# An antibody Fv against the Arg62 face of a benzoate catabolism regulator

An arginine on one of the target's helices marks the centre of this site, with acidic residues on either side and a hydrophobic patch close by. The target is the anaerobic benzoate catabolism transcriptional regulator from Bacillota, possibly just one domain of it, and the binder is an antibody Fv with a heavy chain (HC) and a light chain (LC). All the structures and binding effects here come from computation, with nothing measured.

Target sequence: MQNDKVGSIIRKARLAHNMTQKQLADKMDISDKAISKWECGAGKPDICLILELSNVLGIDVRELLKVYEKS

Starting Fv: VH: EVQLLESGGGLVQPGGSLRLSCAASGFISSFYYMNWVRQAPGKGLEWVSSIFIGTGSTYYADSVKGRFTISRDNSKNTLYLQMNSLRAEDTAVYYCAGENRLLSMDVWGQGTTVTVSS VL: DIQMTQSPSSLSASVGDRVTITCRSSQRVYFFLNWYQQKPGKAPKLLIFVADTLQSGVPSRFRGSGSETDFTLTISGLQPEDSATYYCQQSISEPLTFGGGTKVEIK

Folding the sequences together gives this model.
């Protein structure tokens, strides 16, 4: 699993909650530029933020953790 | 505190089928995943299957893939493991376990015993 | 798949001793490492999660440490009720995998 697939999962889950990137960023107390980077595959969330993303968005945690797997 | 209770174990011939149940006293809001973990006599713990409570996505160990099916019935607050094409190596105590959002199995049932022999 | 190698496979120690159990993963699991205690005829019980955090109700003589690939469970001041088999388990990816177990016996 690569950053692009994880980014798509984050984006789909955020949109399903009717949130803007800014609203999600505010809930997590981070920059909306970080959310944008993750969603387009230009970066990966730190592990602690993955747990928080899963909690906020109801995403399967291990699907997000695949960004840390060796391909 | 959530409690889990497995049932449905028994003696079955090779090639047979069995369905295990896991009744929960405080369902869903306490768990991120529900798991089946088994332990053959005198052996260690082996993960069998998981279901993610949020989406219902299912995962299986290679040794059971295609033969076992994990499912849940929200109206009965119950997790199931349908076991088909049973083999001697499936002989074990089967535990159901609830997994929290920090990815630890913090609630376990008492286990139910499955014996597969001719 | 991530293999979990646990050492020793068994040990025997006296009440009051400090015992150490090690667990090594074949790949990085970061802090996604759990420790379970299992007594004969009983279900496993969570002791430690996220490598170093005690589960509620677990005595403070239990301590987890380590990260990435190398982890340790330490029991300081071993008690008779600590006679059990201990398992490490990685939770970062399916298949979820356990160590082979360490049987702790009281002399």
């Amino acid at each position: 699993m690569q950053n692009d697939k994880v980014g798509s999962i984050i984006r789909k889950a955020r949109l399903a909650h009717n949130m803007t990137q800014k609203q999600l960023a505010d809930k997590m107390d981070i920059s909306d530029k970080a959310i944008s980077k993750w969603e387009c595959g230009a970066g990966k969330p730190d592990i602690c933020l993955i747990l928080e993303l899963s909690n906020v968005l109801g995403i399967d945690v291990r699907e997000l953790l695949k960004v840390y797997e060796k391909s | 505190e959530v409690q889990l209770l497995e049932s449905g174990g028994g003696l079955v011939q090779p090639g047979g089928s069995l369905r295990l149940s896991c009744a929960a006293s405080g369902f869903i809001s306490s768990f991120y995943y529900m798991n089946w973990v088994r332990q053959a006599p005198g052996k260690g713990l082996e993960w069998v299957s998981s279901i993610f409570i949020g989406t219902g996505s299912t995962y299986y160990a290679d040794s059971v893939k295609g033969r076992f099916t994990i499912s849940r019935d929200n109206s009965k607050n119950t997790l199931y493991l349908q076991m088909n094409s049973l083999r001697a190596e499936d002989t074990a105590v089967y535990y159901c376990a609830g997994e929290n959002r920090l990815l630890s199995m913090d609630v376990w049932g008492q286990g139910t015993t499955v014996t597969v022999s001719s | 798949d991530i293999q979990m190698t646990q050492s020793p496979s068994s040990l025997s120690a006296s009440v009051g001793d400090r015992v150490t159990i090690t667990c090594r993963s074949s790949q990085r699991v970061y802090f996604f490492l759990n420790w379970y205690q299992q007594k004969p005829g009983k279900a496993p019980k969570l002791l430690i999660f996220v490598a170093d955090t005690l589960q509620s109700g677990v005595p403070s003589r239990f301590r987890g440490s380590g990260s990435e690939t190398d982890f340790t469970l330490t029991i300081s001041g071993l008690q008779p009720e600590d006679s059990a088999t201990y398992y490490c388990q990685q939770s970062i990816s399916e298949p979820l995998t356990f160590g082979g177990g360490t049987k702790v016996e009281i002399k």

Numbering is sequential along each chain, and binder residues carry an HC or LC label. In the starting model, target Arg62 forms a salt bridge with HC Glu99 and is surrounded by HC Tyr33, HC Leu103 and the third LC loop. The second HC loop covers target Gly58, Ile59 and Asp60, while aromatics from the first LC loop lie over Ile47, Leu51 and Leu65. Each round is compared with the parent sequence, the best design up to that point.

## The rim of the site

LC S93A leaves predicted binding essentially unchanged. The serine, in CDR-L3, only grazes target Arg62 and Glu69, and alanine does the same, so the hydroxyl seems to contribute little. The starting design remains the parent.

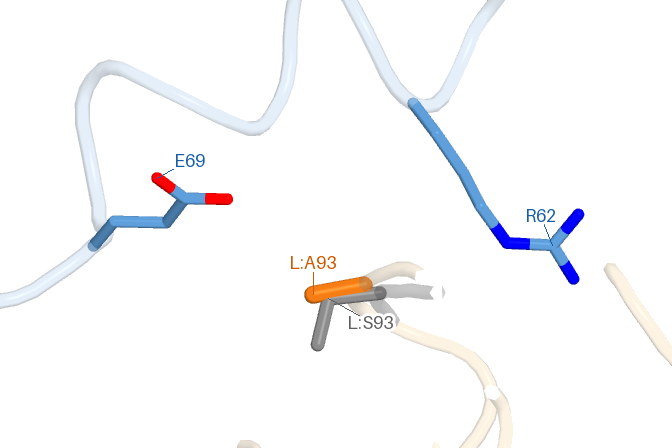
LC S93A beside target Arg62 and Glu69, with the old side chain gray, the new one orange and target residues blue. The close-ups each come from a single predicted structure, whose polar contacts are dashed; a bond that most other predictions lack is treated as absent in the text.

HC G54P is also neutral in the model. Neither glycine nor proline at this CDR-H2 position keeps a steady hold on the target, although HC Leu103 trades its contact with Arg62 for one with Leu51. The loop apparently accepts a stiffer backbone, but the substitution is not kept.

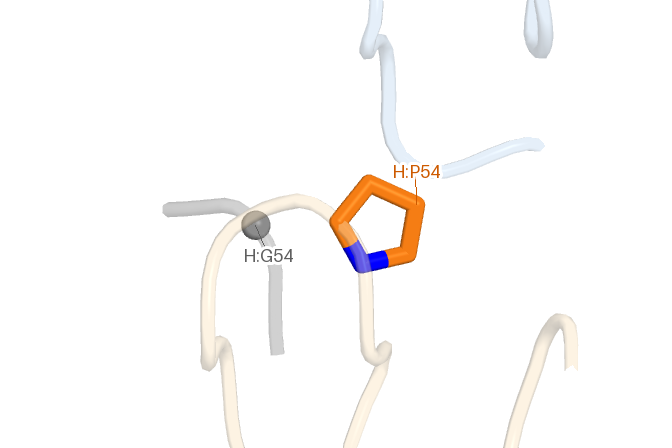
HC G54P, with no target residue near enough to draw.

HC Y59L + LC S93R makes no real difference to predicted binding. Leucine gives up the tyrosine's hydrogen bonds to target Asp60 and Glu63, while the new arginine forms a salt bridge with Glu69. Elsewhere, HC Tyr32 gains a hydrogen bond to the Ile59 backbone and LC Tyr30 leaves Tyr68. These changes may cancel, or each may be minor; the parent stays.

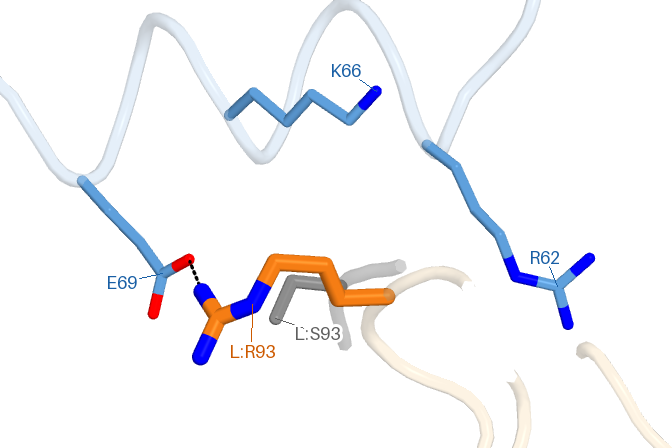
LC S93R with target Arg62, Lys66 and Glu69.

## The Gly58 to Arg62 stretch and the hydrophobic patch

HC Y33V + LC F32L is predicted to impair binding severely. In the parent, HC Tyr33 hydrogen-bonds to target Asp60 and the backbone of Val61 and Arg62, and LC Phe32 spans Ile47, Leu51 and Leu65. Valine cannot make those side-chain hydrogen bonds, and leucine offers less surface than a ring. The variant cannot be placed reliably on the target, so the blame cannot be divided.

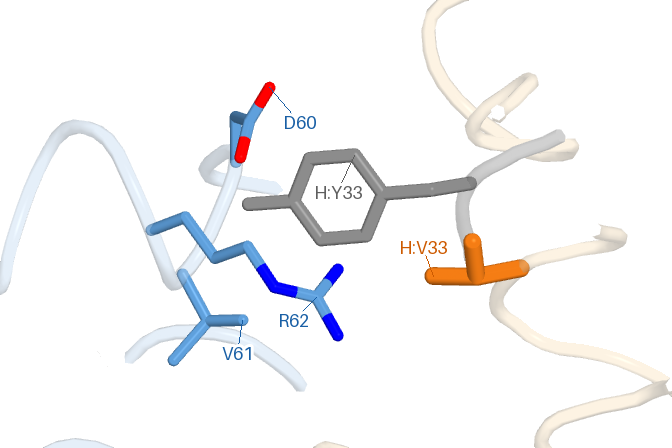
HC Y33V with target Asp60, Val61 and Arg62.

HC F52E + LC I92S is much less likely to bind, by the model. HC Phe52 rests against target Gly58, Ile59 and Asp60, and LC Ile92 against Leu65. Both become polar, and the glutamate would bring a negative charge close to Asp60. That is a plausible cause, though no dependable complex emerges to support it.

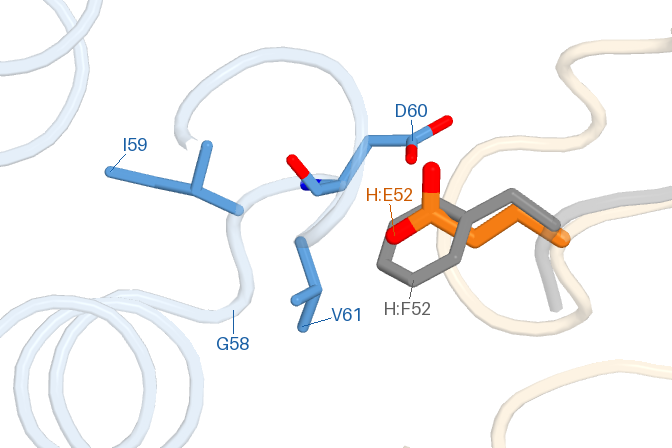
HC F52E laid onto the earlier design's pose, with target Gly58, Ile59, Asp60 and Val61.

With HC Y59H, predicted binding holds level. The tyrosine's hydrogen bonds to target Asp60 and Glu63 disappear, and the shorter histidine merely brushes both residues. Those bonds therefore look dispensable, perhaps because water can satisfy the same groups. The parent keeps its tyrosine.

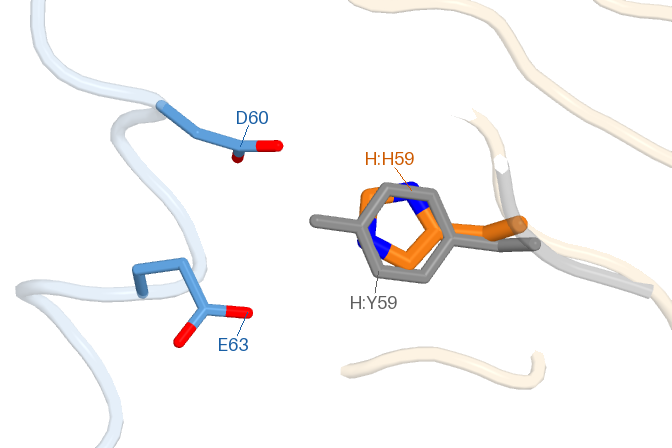
HC Y59H near target Asp60 and Glu63.

HC F52L + LC Y30N is a predicted loss. It removes the ring over target Gly58 to Asp60 and another that lies against Ile47 and Tyr68. Leucine preserves the hydrophobic character of HC position 52 but lacks a flat face, and asparagine is small and polar. The binding geometry becomes uncertain, and either substitution could be responsible.

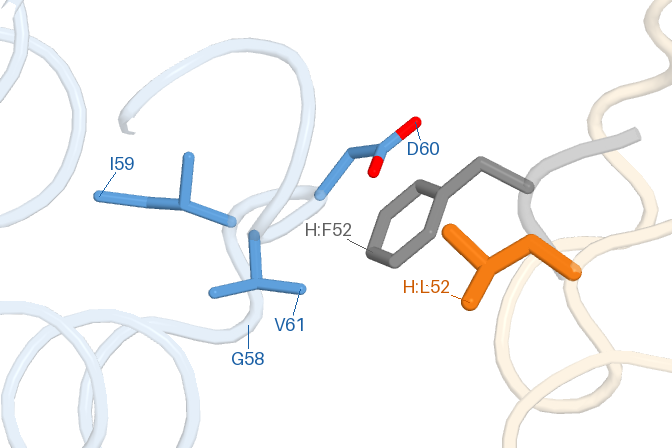
HC F52L with target Gly58, Ile59, Asp60 and Val61.

HC Y33L + HC R101L is predicted to bind more weakly. HC Leu33 retains only a glancing contact with target Arg62 and none of the tyrosine's hydrogen bonds. In CDR-H3, Leu101 settles against Asn55, where the arginine had only skimmed Leu51, and HC Tyr32 picks up hydrogen bonds to the Ile59 and Val61 backbone. Since those are added contacts, losing HC Tyr33 is the likelier cause, though it is not tested alone.

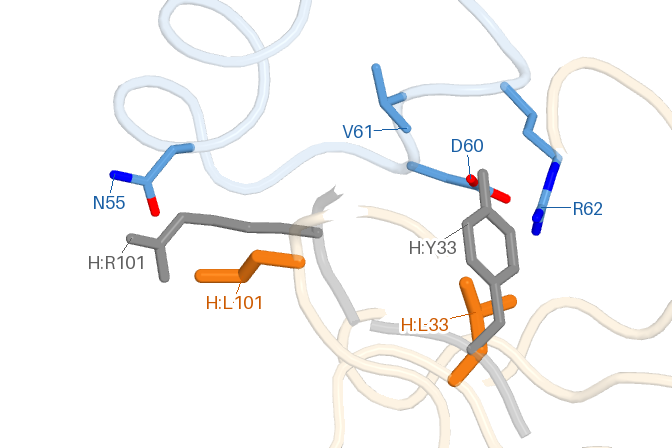
HC Y33L + HC R101L with target Asn55, Asp60, Val61 and Arg62.

HC F52Y + HC Y59N is predicted to impair binding. HC Tyr52 stays against target Ile59 and Asp60 and adds hydrogen bonds to the backbone of Gly58 and Asp60, while HC Asn59 loses touch with the target. Earlier rounds tolerate replacing HC Tyr59, which casts some suspicion on the new hydroxyl, since burying it means stripping away water. Asparagine may carry its own cost, however, and the contacts do not settle the matter.

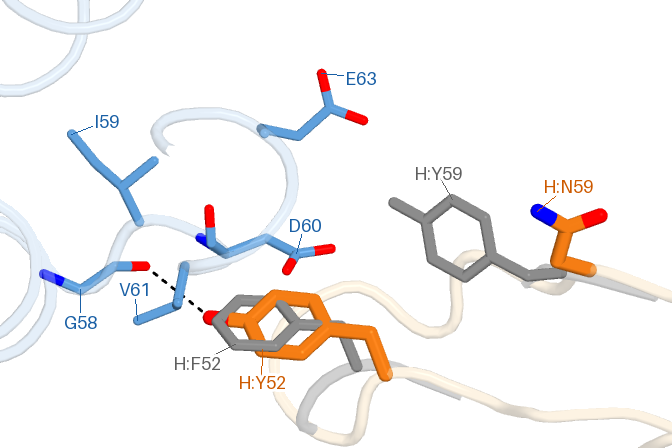
HC F52Y + HC Y59N with target Gly58, Ile59, Asp60, Val61 and Glu63.

HC G54R + LC E94Y comes out about even with the parent in predicted binding. The arginine reaches the backbone of target Asn55 and lies along Gly58, and LC Tyr94 adds a hydrogen bond to Arg62. Meanwhile HC Tyr33 loses its grip on Arg62, so the new contacts may simply replace old ones. Neither substitution is kept.

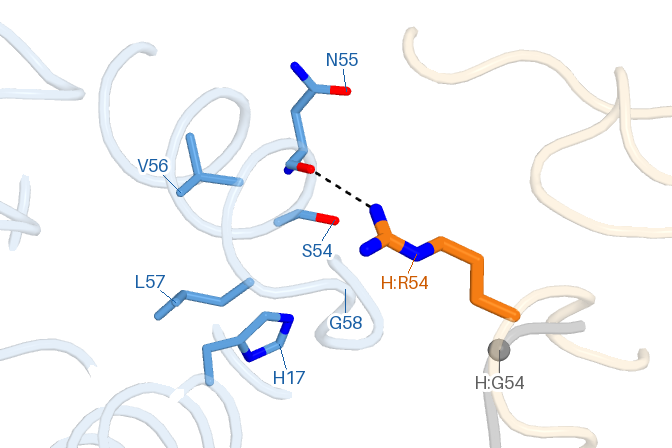
HC G54R with target residues including Ser54, Asn55 and Gly58.

HC Y33K + LC S91Y brings a large predicted loss, and the model finds no convincing placement. Both positions adjoin target Arg62, which LC Ser91 hydrogen-bonds through its own backbone. Lysine would replace the HC Tyr33 network with a positive charge near that arginine, and tyrosine may crowd the space around it. The starting design is still the parent.

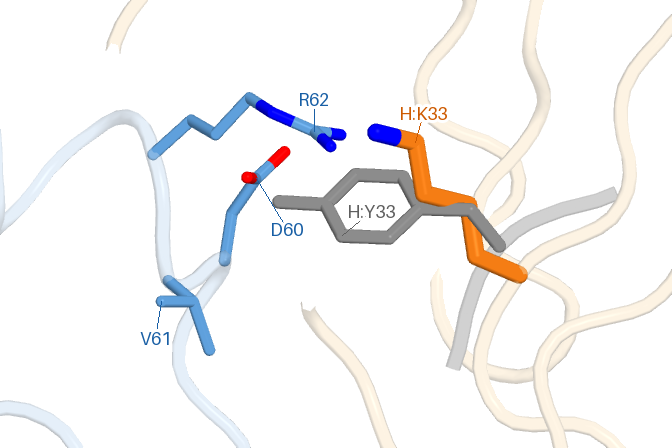
HC Y33K laid onto the earlier design's pose, with target Asp60, Val61 and Arg62.

## CDR-L1, CDR-H3 and the helices beneath them

LC Y30R is predicted to improve binding and becomes the parent sequence. The tyrosine lay against target Ile47 and Tyr68; arginine keeps the Ile47 contact and forms a salt bridge with Glu69. A long nonpolar stem with a charged tip seems to suit this boundary between hydrophobic and acidic surface. Other contacts shift too: HC Tyr32 bonds to the Ile59 backbone, HC Leu103 leaves Arg62, LC Ile92 loosens from Leu65, and LC Glu94 comes near the like-charged Glu63.

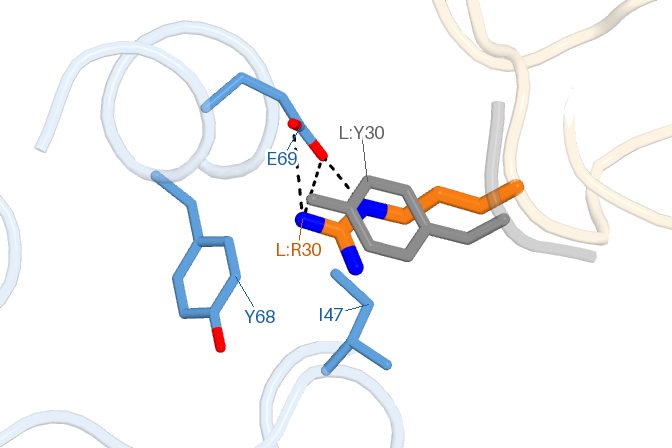
LC Y30R with target Ile47, Tyr68 and Glu69.

HC L103H + LC F32P is far less likely to bind than this new parent, by the model. HC Leu103 sits against target Val61, and LC Phe32 covers Ile47, Leu51 and Leu65. Histidine is more polar, while proline removes the ring and could distort CDR-L1. Damaged hydrophobic packing is the natural inference, although there is no trustworthy pose to inspect.

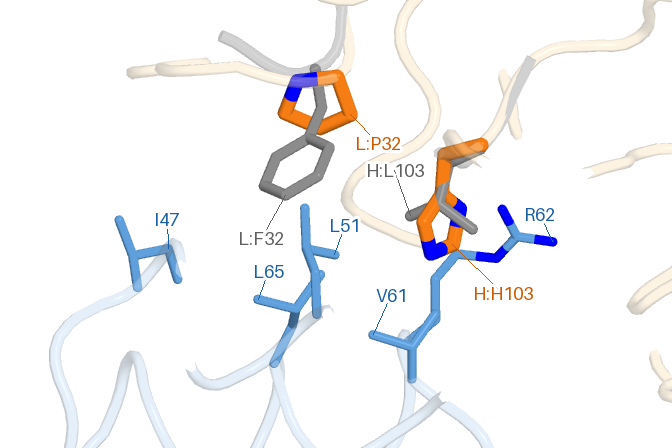
HC L103H + LC F32P laid onto the earlier design's pose, with target Ile47, Leu51, Val61, Arg62 and Leu65.

HC Y32G + HC R101Y is a predicted gain, and both substitutions are carried forward. In the parent, HC Tyr32 lies against target Ser54, Asn55 and Val61 and bonds to the Ser54 and Ile59 backbone, while HC Arg101 touches Asn55. Glycine gives up all the tyrosine's contacts, but HC Tyr101 now covers Ser54, Asn55 and Val61, and HC Leu103 regains Arg62. It looks like a handover, with CDR-H1 making room for a ring from CDR-H3. Neither half is tested separately.

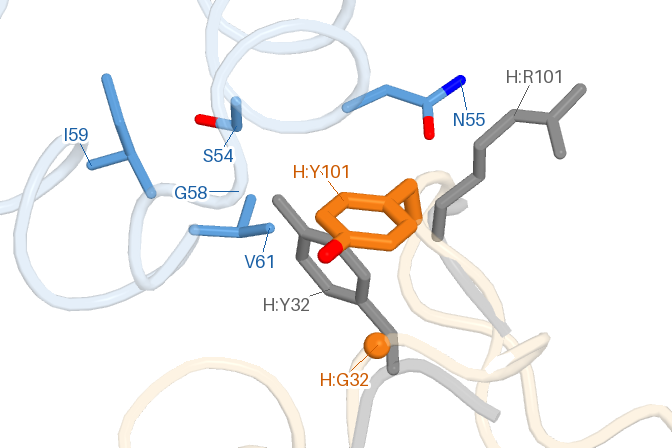
HC Y32G + HC R101Y with target Ser54, Asn55, Gly58, Ile59 and Val61.

## The edges of the loops

LC I92V has no appreciable effect on predicted binding. In this parent the isoleucine makes only marginal contact with target Arg62 and Leu65, and valine behaves alike. The missing carbon probably buried little surface, and the parent is unchanged.

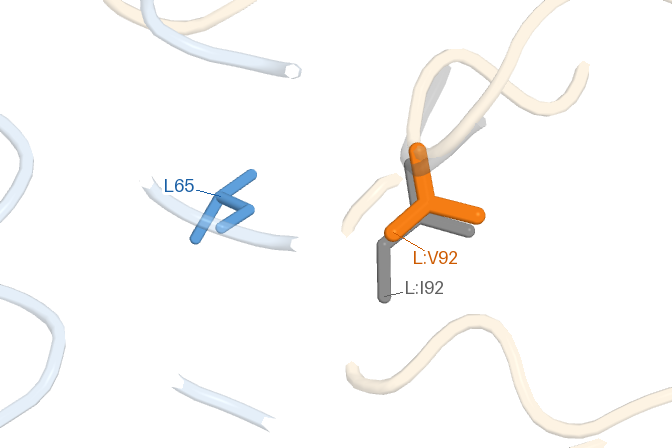
LC I92V beside target Leu65.

HC G54P + HC L102S is predicted to bind more tightly, and the pair is kept. HC Pro54 now rests against target Gly58, where glycine had no lasting contact, while HC position 102 only skims Leu51 as either leucine or serine. Proline may steady CDR-H2, and serine may relieve an underused hydrophobic side chain. However, HC G54P alone was neutral in the starting design, so the gain could come from the serine, the pairing or the altered background.

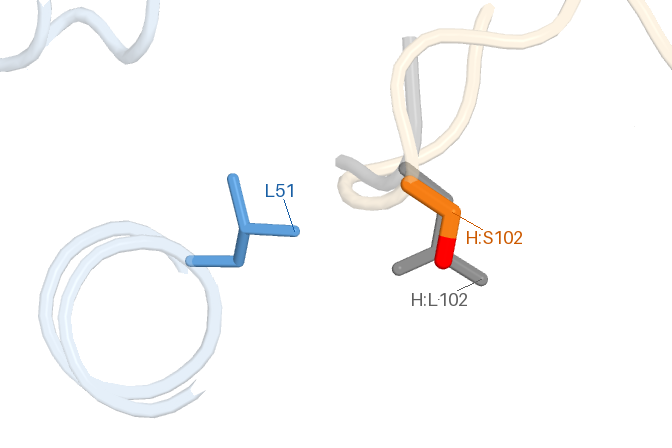
HC L102S near target Leu51.

## What this target wants from a binder

The best design overall carries HC Y32G + HC G54P + HC R101Y + HC L102S + LC Y30R. It has a confidently modelled interface and is predicted to bind much more tightly than the starting Fv.

Final Fv: VH: EVQLLESGGGLVQPGGSLRLSCAASGFISSFGYMNWVRQAPGKGLEWVSSIFIPTGSTYYADSVKGRFTISRDNSKNTLYLQMNSLRAEDTAVYYCAGENYSLSMDVWGQGTTVTVSS VL: DIQMTQSPSSLSASVGDRVTITCRSSQRVRFFLNWYQQKPGKAPKLLIFVADTLQSGVPSRFRGSGSETDFTLTISGLQPEDSATYYCQQSISEPLTFGGGTKVEIK

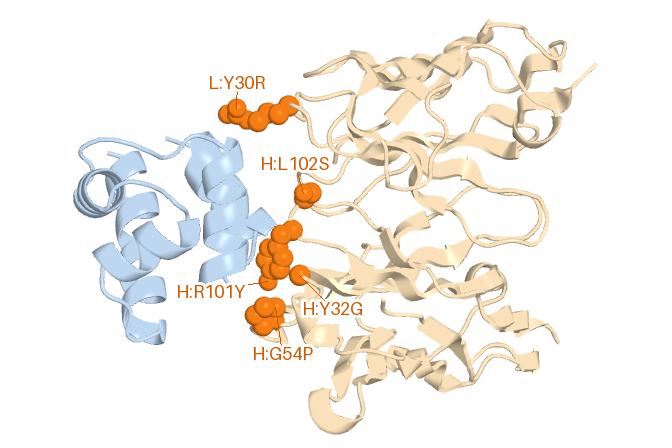
The final complex, with the target pale blue, the binder pale orange and side chains that differ from the start as orange spheres.

The predictions favor enclosing target Arg62, with an acid at HC Glu99, a backbone hydrogen bond from the small LC Ser91, and nonpolar walls from HC Leu103 and LC Leu96. LC Glu94 adds a further salt bridge in the final model, despite sitting near Glu63. HC Tyr33 ties this centre to Asp60 and the adjoining backbone.

Around it, the model favors aromatic faces: HC Phe52 over the Gly58 to Asp60 loop, LC Phe32 over Ile47, Leu51 and Leu65, and HC Tyr101, paired with HC Gly32, over Ser54, Asn55 and Val61. At the acidic edge it favors LC Arg30, which reaches both Ile47 and Glu69, with LC Arg28 also bridging to Glu69. HC positions 54 and 59 and LC positions 92 and 93 appear more permissive.

Avoid replacing HC Tyr33, HC Phe52 or LC Phe32: every variant that does so is a predicted loss, although each includes a second substitution. Adding positive charge or bulk right beside Arg62 also looks risky, and extra hydrogen bonds or salt bridges do not reliably improve predicted binding when existing contacts are given up for them.